Researcher: What surface does the binder cover on this ImmA/IrrE family metallo-endopeptidase from Bifidobacterium?

Modeller: It covers charged and hydrophobic side chains on the strands, plus an adjoining helix and loop. All structures and binding effects here are computed, so they may be mistaken.

Researcher: The target sequence is MNDATLTSWSKTLGVRVEERRLAGDRCGLYYDPLRLIIIDERLAGFQRRCTLCHELIHAHTRQAPRPRMRQL

The starting nanobody, numbered sequentially along its chain, is EVQLVESGGGLVQTGDSLRLSCAASGSGYEYIIMAWFRQAPGKQRELVARVDLDGSTVYADFAKVRFTISRDTAKQTVYLQMSSLRPEDTAVYYCAVFDQYGAYWGQGTQVTVSS

The predicted pose of the binder on its target:
Amino acid sequence: MNDATLTSWSKTLGVRVEERRLAGDRCGLYYDPLRLIIIDERLAGFQRRCTLCHELIHAHTRQAPRPRMRQL
Amino acid sequence: EVQLVESGGGLVQTGDSLRLSCAASGSGYEYIIMAWFRQAPGKQRELVARVDLDGSTVYADFAKVRFTISRDTAKQTVYLQMSSLRPEDTAVYYCAVFDQYGAYWGQGTQVTVSS
Repeated sequence: MNDATLTSWSKTLGVRVEERRLAGDRCGLYYDPLRLIIIDERLAGFQRRCTLCHELIHAHTRQAPRPRMRQL
Repeated sequence: EVQLVESGGGLVQTGDSLRLSCAASGSGYEYIIMAWFRQAPGKQRELVARVDLDGSTVYADFAKVRFTISRDTAKQTVYLQMSSLRPEDTAVYYCAVFDQYGAYWGQGTQVTVSS
């Protein structure tokens, strides 16, 4: 799934995406009450897209945050 | 376990000010985001304001001019200064804090603004 598709999906769901440094090896978080995805700012390329896709699935299903561990 | 204690609510008149406080206690680490939400009878809960760990803030449109959120990270406390209160601000106000594991909520404090 490419960046344009992921951006369109976030807009359709009404979800904001922000990048911040997350603790440890955590890749992403989704906070449903805020409709907010946080992606670890250290991620790039394929890893970032996969993480964003994962968090968008949570936003779609309205699930609580699930930490995604990253192999570094 | 995270415990949240809200205070500062009450009955006030149009034009008054109130300051809400919420202290978080428990074994958690620093919260990434601290926020205030409100819910009026028969309405959905809505964000009032949030403050991030770096001090960045986001406000709902109705709050941008009249309300100020702040946090004291050392005390794990979040504040909401409400000014120029209107009857439509009548709601239960909920403190919320967000860490890497999830969201935690207070029990709510009633704010009632009379004409």

How do they meet?

Modeller: The binder's I33, F37, L47, F98 and W105 gather around target Y31, P33 and L34. In CDR2, R50 and D52 form salt bridges with target E18 and R20, respectively.

Researcher: What does I32V/I33L/Y101H, in CDR1 and CDR3, do?

Modeller: Predicted affinity decreases sharply, and no reliable pose emerges. In the parent sequence, I33 rests against target Y31 and L34, while I32 and Y101 only graze the target. Moving the branch point at 33 may spoil that fit, though no mutation is isolated.

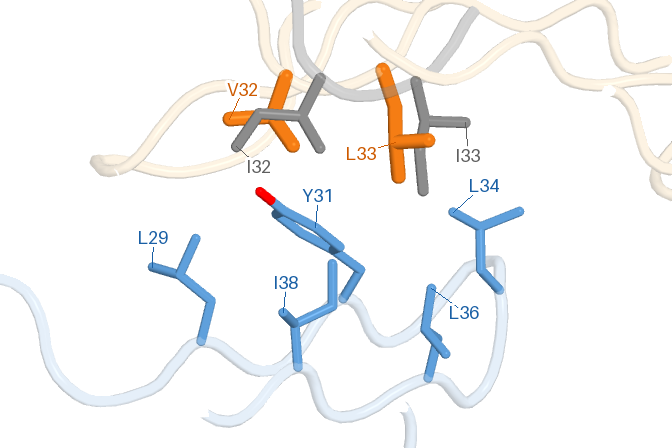
I33L and I32V near target Y31, L34 and I38, with old side chains gray, new ones orange and target residues blue. These views use one predicted model apiece and draw its polar contacts as dashes; the description keeps to bonds found in a majority of the models.

Researcher: And D54L/F98Y, in CDR2 and CDR3?

Modeller: It is far inferior by the score, with no dependable placement. D54 only brushes target R20, but F98 sits against Y31, P33 and L34, where an added hydroxyl may be hard to accommodate.

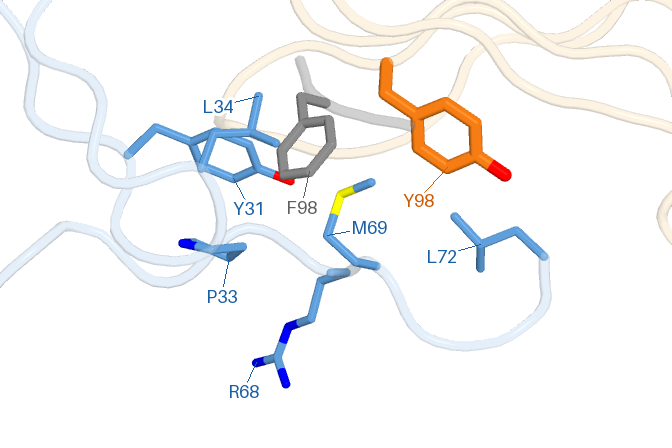
F98Y beside target Y31, P33 and L34.

Researcher: What about R50G/D52E in CDR2?

Modeller: That is predicted to destabilize the complex greatly, leaving the pose uncertain. Glycine cannot replace R50's bridge to target E18 or its packing on L34, and the longer acid may misalign with R20.

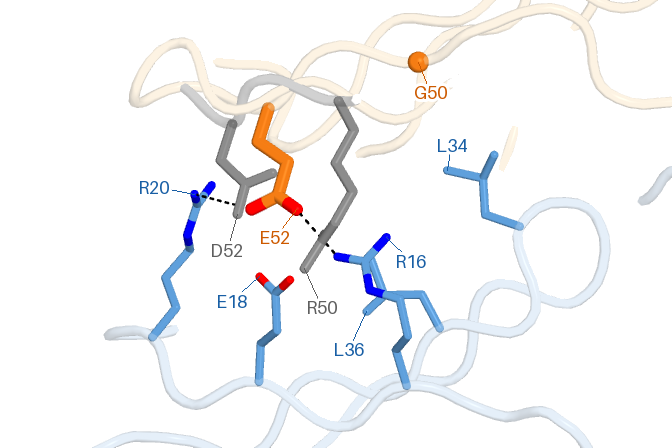
R50G and D52E near target E18, R20 and L34.

Researcher: How does S56N/Q100E fare?

Modeller: Predicted affinity increases, making this the parent sequence. In CDR3, Q100 simply lay against target R26. E100 forms a salt bridge with it, hydrogen-bonds to the A23 backbone and packs against L22, A23 and L29. An acid suits this arginine-bearing loop and probably explains the gain, since CDR2 position 56 makes no lasting contact either way.

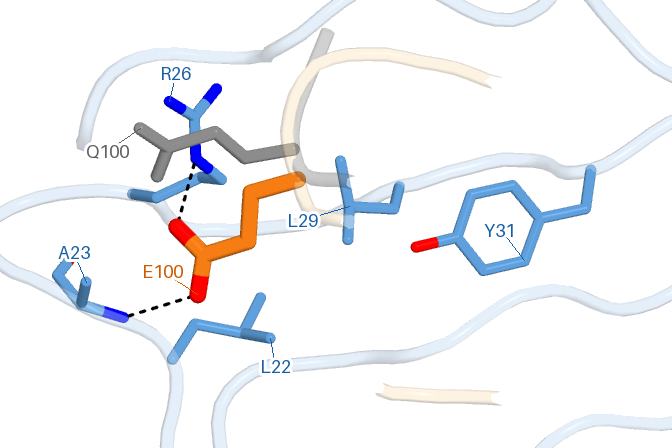
Q100E with target L22, A23, R26 and L29.

Researcher: What happens with D52E/D54Q/E100T?

Modeller: It is expected to reduce affinity substantially. In the parent sequence, both D52 and D54 now pair with target R20, and neither replacement does. T100 still touches R26 and L29 but loses the salt bridge and backbone hydrogen bond. Even the charge-conserving D52E drops its bridge, suggesting that reach matters too.

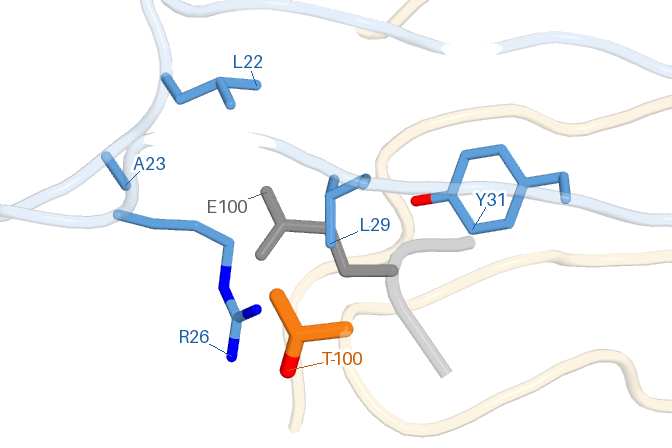
E100T near target A23, R26 and L29.

Researcher: And V58Q in CDR2 with F98W/D99E?

Modeller: By the score, it is much inferior. Q58 gains a hydrogen bond to target R16, Y101 settles against R26, and W98 and E99 keep their predecessors' contacts. However, D52 loses its bridge to R20. The bulkier tryptophan might strain the fit, but the contacts explain the drop only partly.

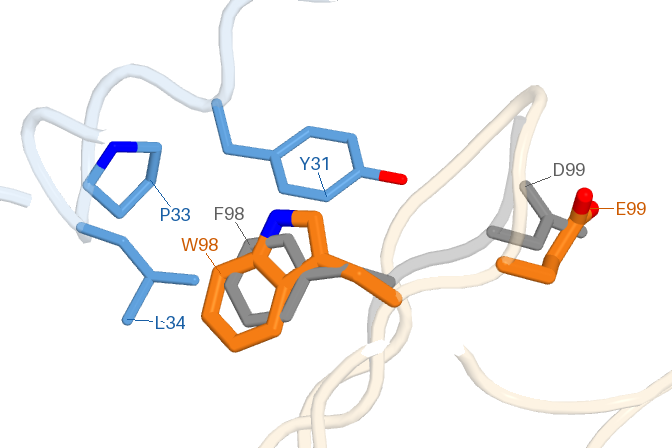
F98W and D99E beside target Y31, P33 and L34.

Researcher: What about G28T/I32L in CDR1 with D99T in CDR3?

Modeller: This is expected to enhance affinity, and it becomes the parent sequence. Position 28 has no persistent contact, L32 skims the target much as I32 did, and T99 preserves the backbone hydrogen bond to target Y31, which needs no particular side chain. These contacts leave the gain unexplained.

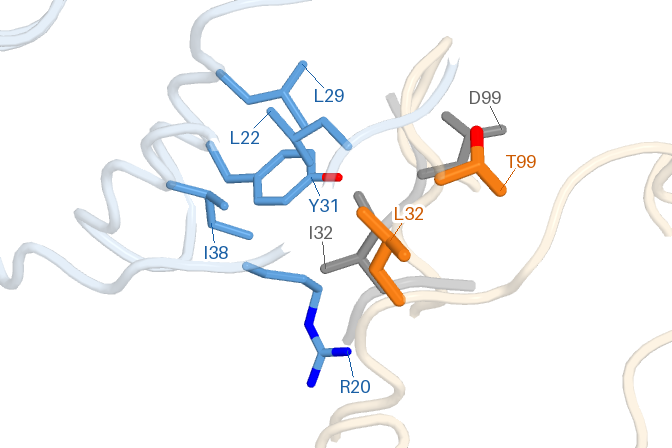
I32L and D99T near target L22, L29 and Y31.

Researcher: How does L32Y/F98A compare?

Modeller: Predicted affinity decreases steeply, with no trustworthy pose. Alanine probably leaves a gap where F98 covered target Y31, P33 and L34, while tyrosine adds bulk where L32 made only light contact.

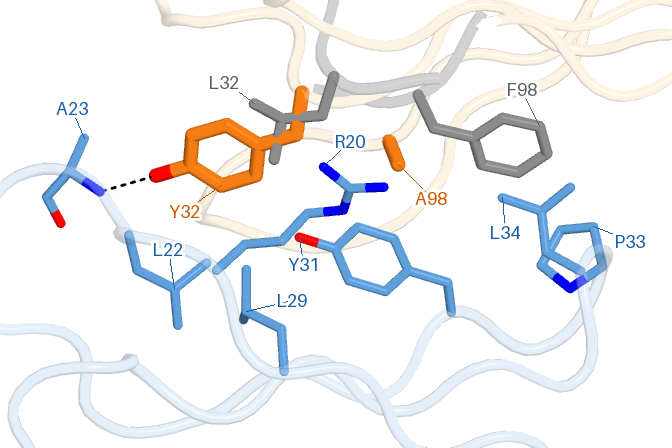
L32Y and F98A near target L29, Y31, P33 and L34.

Researcher: And T28G/D54S/N56S?

Modeller: The design is inferior by the score. Positions 28 and 56 revert without making steady contacts. Neutral S54 gives up the salt bridge to target R20, a plausible cost, and E100 slips away from L22.

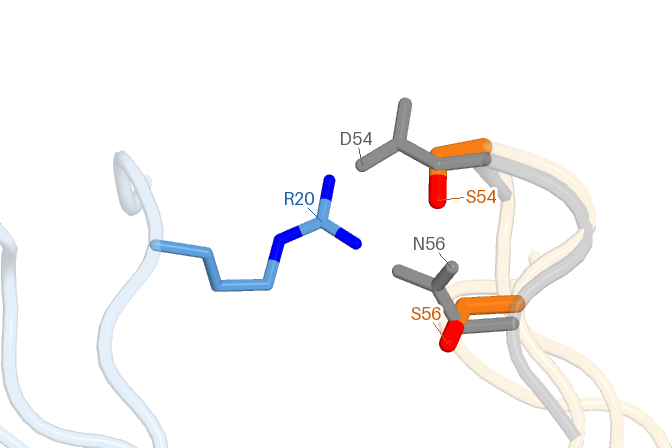
D54S and N56S near target R20.

Researcher: What does D54Y/E100V/Y101H do?

Modeller: It is predicted to destabilize the complex. Y54 only skims target R20, and the binder's L53 loses its packing there. V100 retains just its packing against R26, which H101 no longer reaches. Removing acids that pair with these arginines probably hurts.

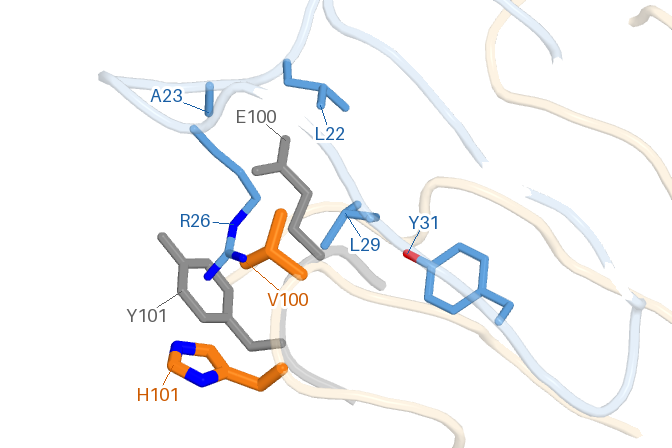
E100V and Y101H near target A23, R26 and L29.

Researcher: What about D52N/F98S?

Modeller: A large decrease in affinity is predicted, and the binder finds no convincing position. Asparagine lacks the charge D52 offered target R20, and small, polar serine is a poor substitute for a ring against Y31, P33 and L34.

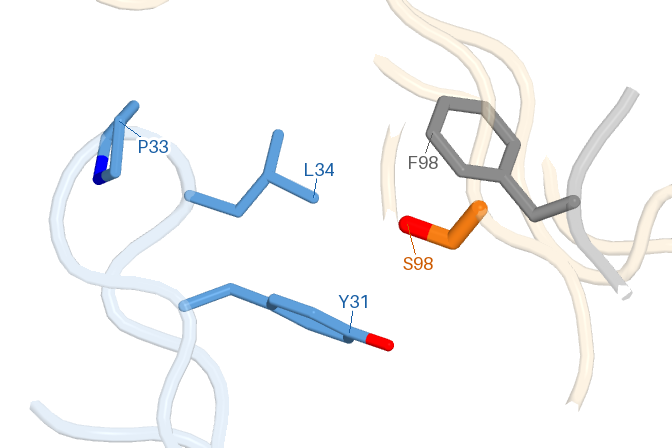
F98S beside target Y31, P33 and L34.

Researcher: And R50Q/L53F in CDR2?

Modeller: It scores as far inferior. Q50 hydrogen-bonds to target R16 and removes a clash of positive charges, but gives up the E18 bridge and the packing on L34 and L36. F53 only grazes R20, where leucine packed. The new hydrogen bond apparently cannot repay those losses.

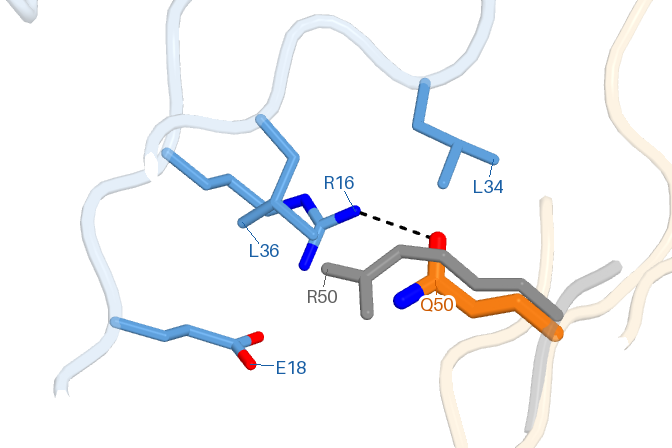
R50Q among target R16, E18, L34 and L36.

Researcher: How does L32F/I33R/V58I fare?

Modeller: It is predicted to destabilize the complex severely, with no reliable pose. Arginine brings charge to I33's hydrophobic site against target Y31 and L34. That is a likely problem, although L32F and V58I also add bulk, the latter beside R16.

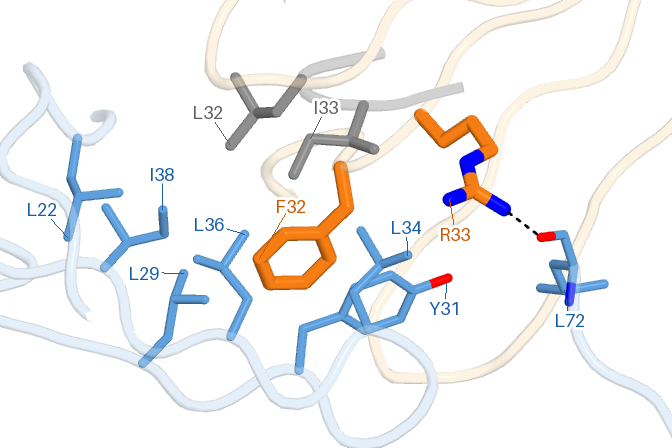
I33R and L32F near target L29, Y31 and L34.

Researcher: What happens with L32G/D54Y?

Modeller: Predicted affinity decreases markedly, and the binder shifts. G32 loses leucine's light contacts, Y54 cannot form the bridge to target R20, and L53 and E100 leave R20 and L22, respectively. D54Y appeared earlier in a milder loss, so glycine may add harm by loosening CDR1.

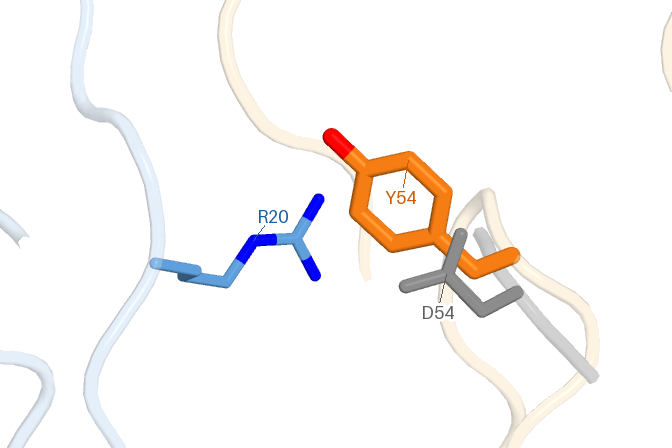
D54Y beside target R20.

Researcher: And R50Y/L53P/T99S?

Modeller: Those mutations are expected to reduce affinity. Y50 loses the bridge to target E18 but still lies against L34 and L36. P53 stays against R20, and S99 keeps the backbone bond to Y31. The retained packing may explain why this loss is milder than with R50Q/L53F.

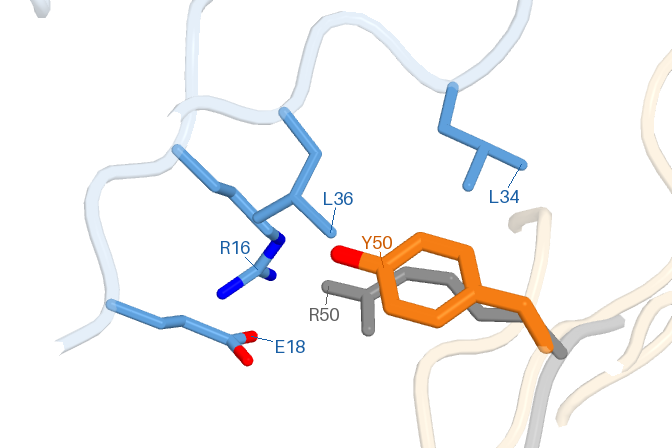
R50Y among target R16, E18, L34 and L36.

Researcher: What about D52S/F98L?

Modeller: It is greatly inferior by the score, and its pose is unresolved. Serine cannot form D52's salt bridge with target R20. Leucine remains hydrophobic, but may lack the flat face that F98 presents to Y31, P33 and L34.

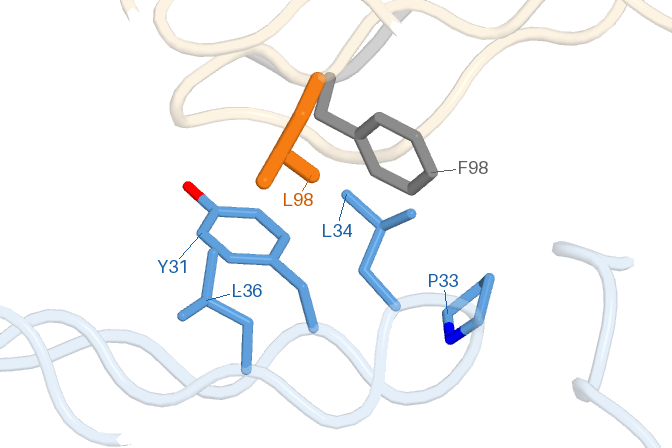
F98L near target Y31, P33 and L34.

Researcher: How does L32A/R50P/F98N compare?

Modeller: It is expected to reduce affinity drastically, with no credible placement. Alanine shortens position 32, proline removes the partner of target E18 and may distort the binder's strand, and asparagine brings a polar group to the hydrophobic patch. Any of these could contribute.

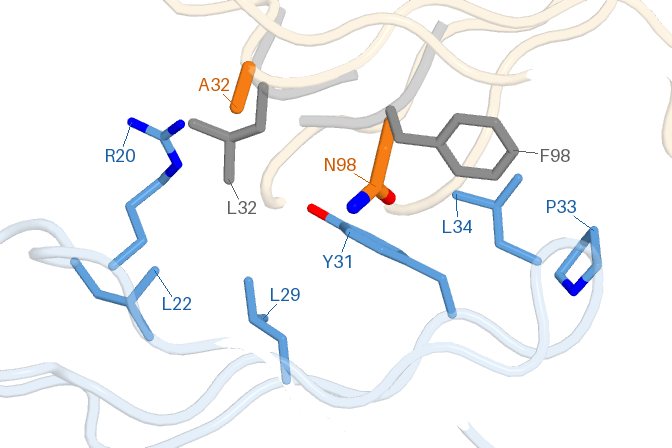
F98N and L32A near target L29, Y31, P33 and L34, with the variant laid onto the parent sequence's pose.

Researcher: And L32R/D52G/T99S?

Modeller: Predicted affinity decreases. R32 gains a hydrogen bond to the target's R21 backbone and packs against I38, while S99 keeps its bond to Y31. But G52 loses the R20 bridge and L53 loses its packing there, which probably outweighs the gains.

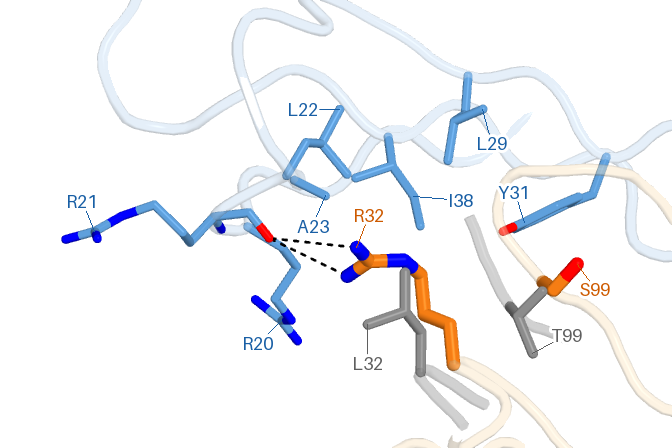
L32R and T99S near target R21, Y31 and I38.

Researcher: Which design is best overall?

Modeller: The one carrying G28T/I32L/S56N/D99T/Q100E. It is far superior to the start by the score, with a moderately confident predicted interface.

Its sequence is EVQLVESGGGLVQTGDSLRLSCAASGSTYEYLIMAWFRQAPGKQRELVARVDLDGNTVYADFAKVRFTISRDTAKQTVYLQMSSLRPEDTAVYYCAVFTEYGAYWGQGTQVTVSS

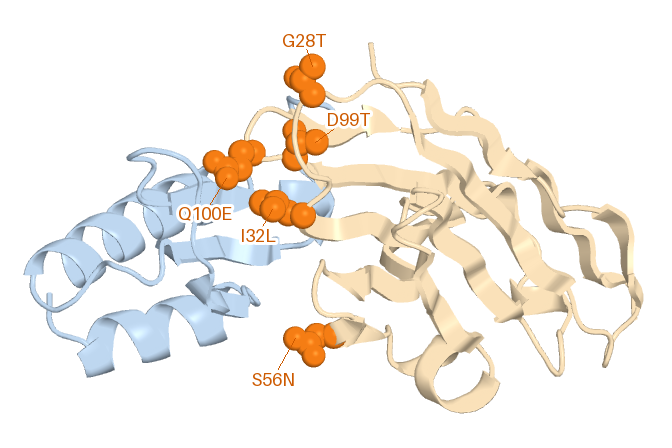
The final complex, with the target pale blue, the binder pale orange and side chains that differ from the start as orange spheres.

Researcher: What does this target want from a binder?

Modeller: The predictions favor hydrophobic cover over target Y31, P33 and L34, supplied by the binder's I33 and F98 with framework F37 and W105. Every design replacing I33 or F98 is predicted to lose much affinity, though always alongside other mutations.

Around that patch, they favor matched charges: R50 for target E18, the short acids D52 and D54 for R20, and E100 for R26 and the nearby A23 backbone. L53 adds packing against R20. Position 99 bonds to target Y31 through its backbone, with threonine there and leucine at 32 in the best design.

The predictions argue against resizing the ring at 98, putting polar groups against the hydrophobic patch, or giving up salt bridges for a new hydrogen bond elsewhere.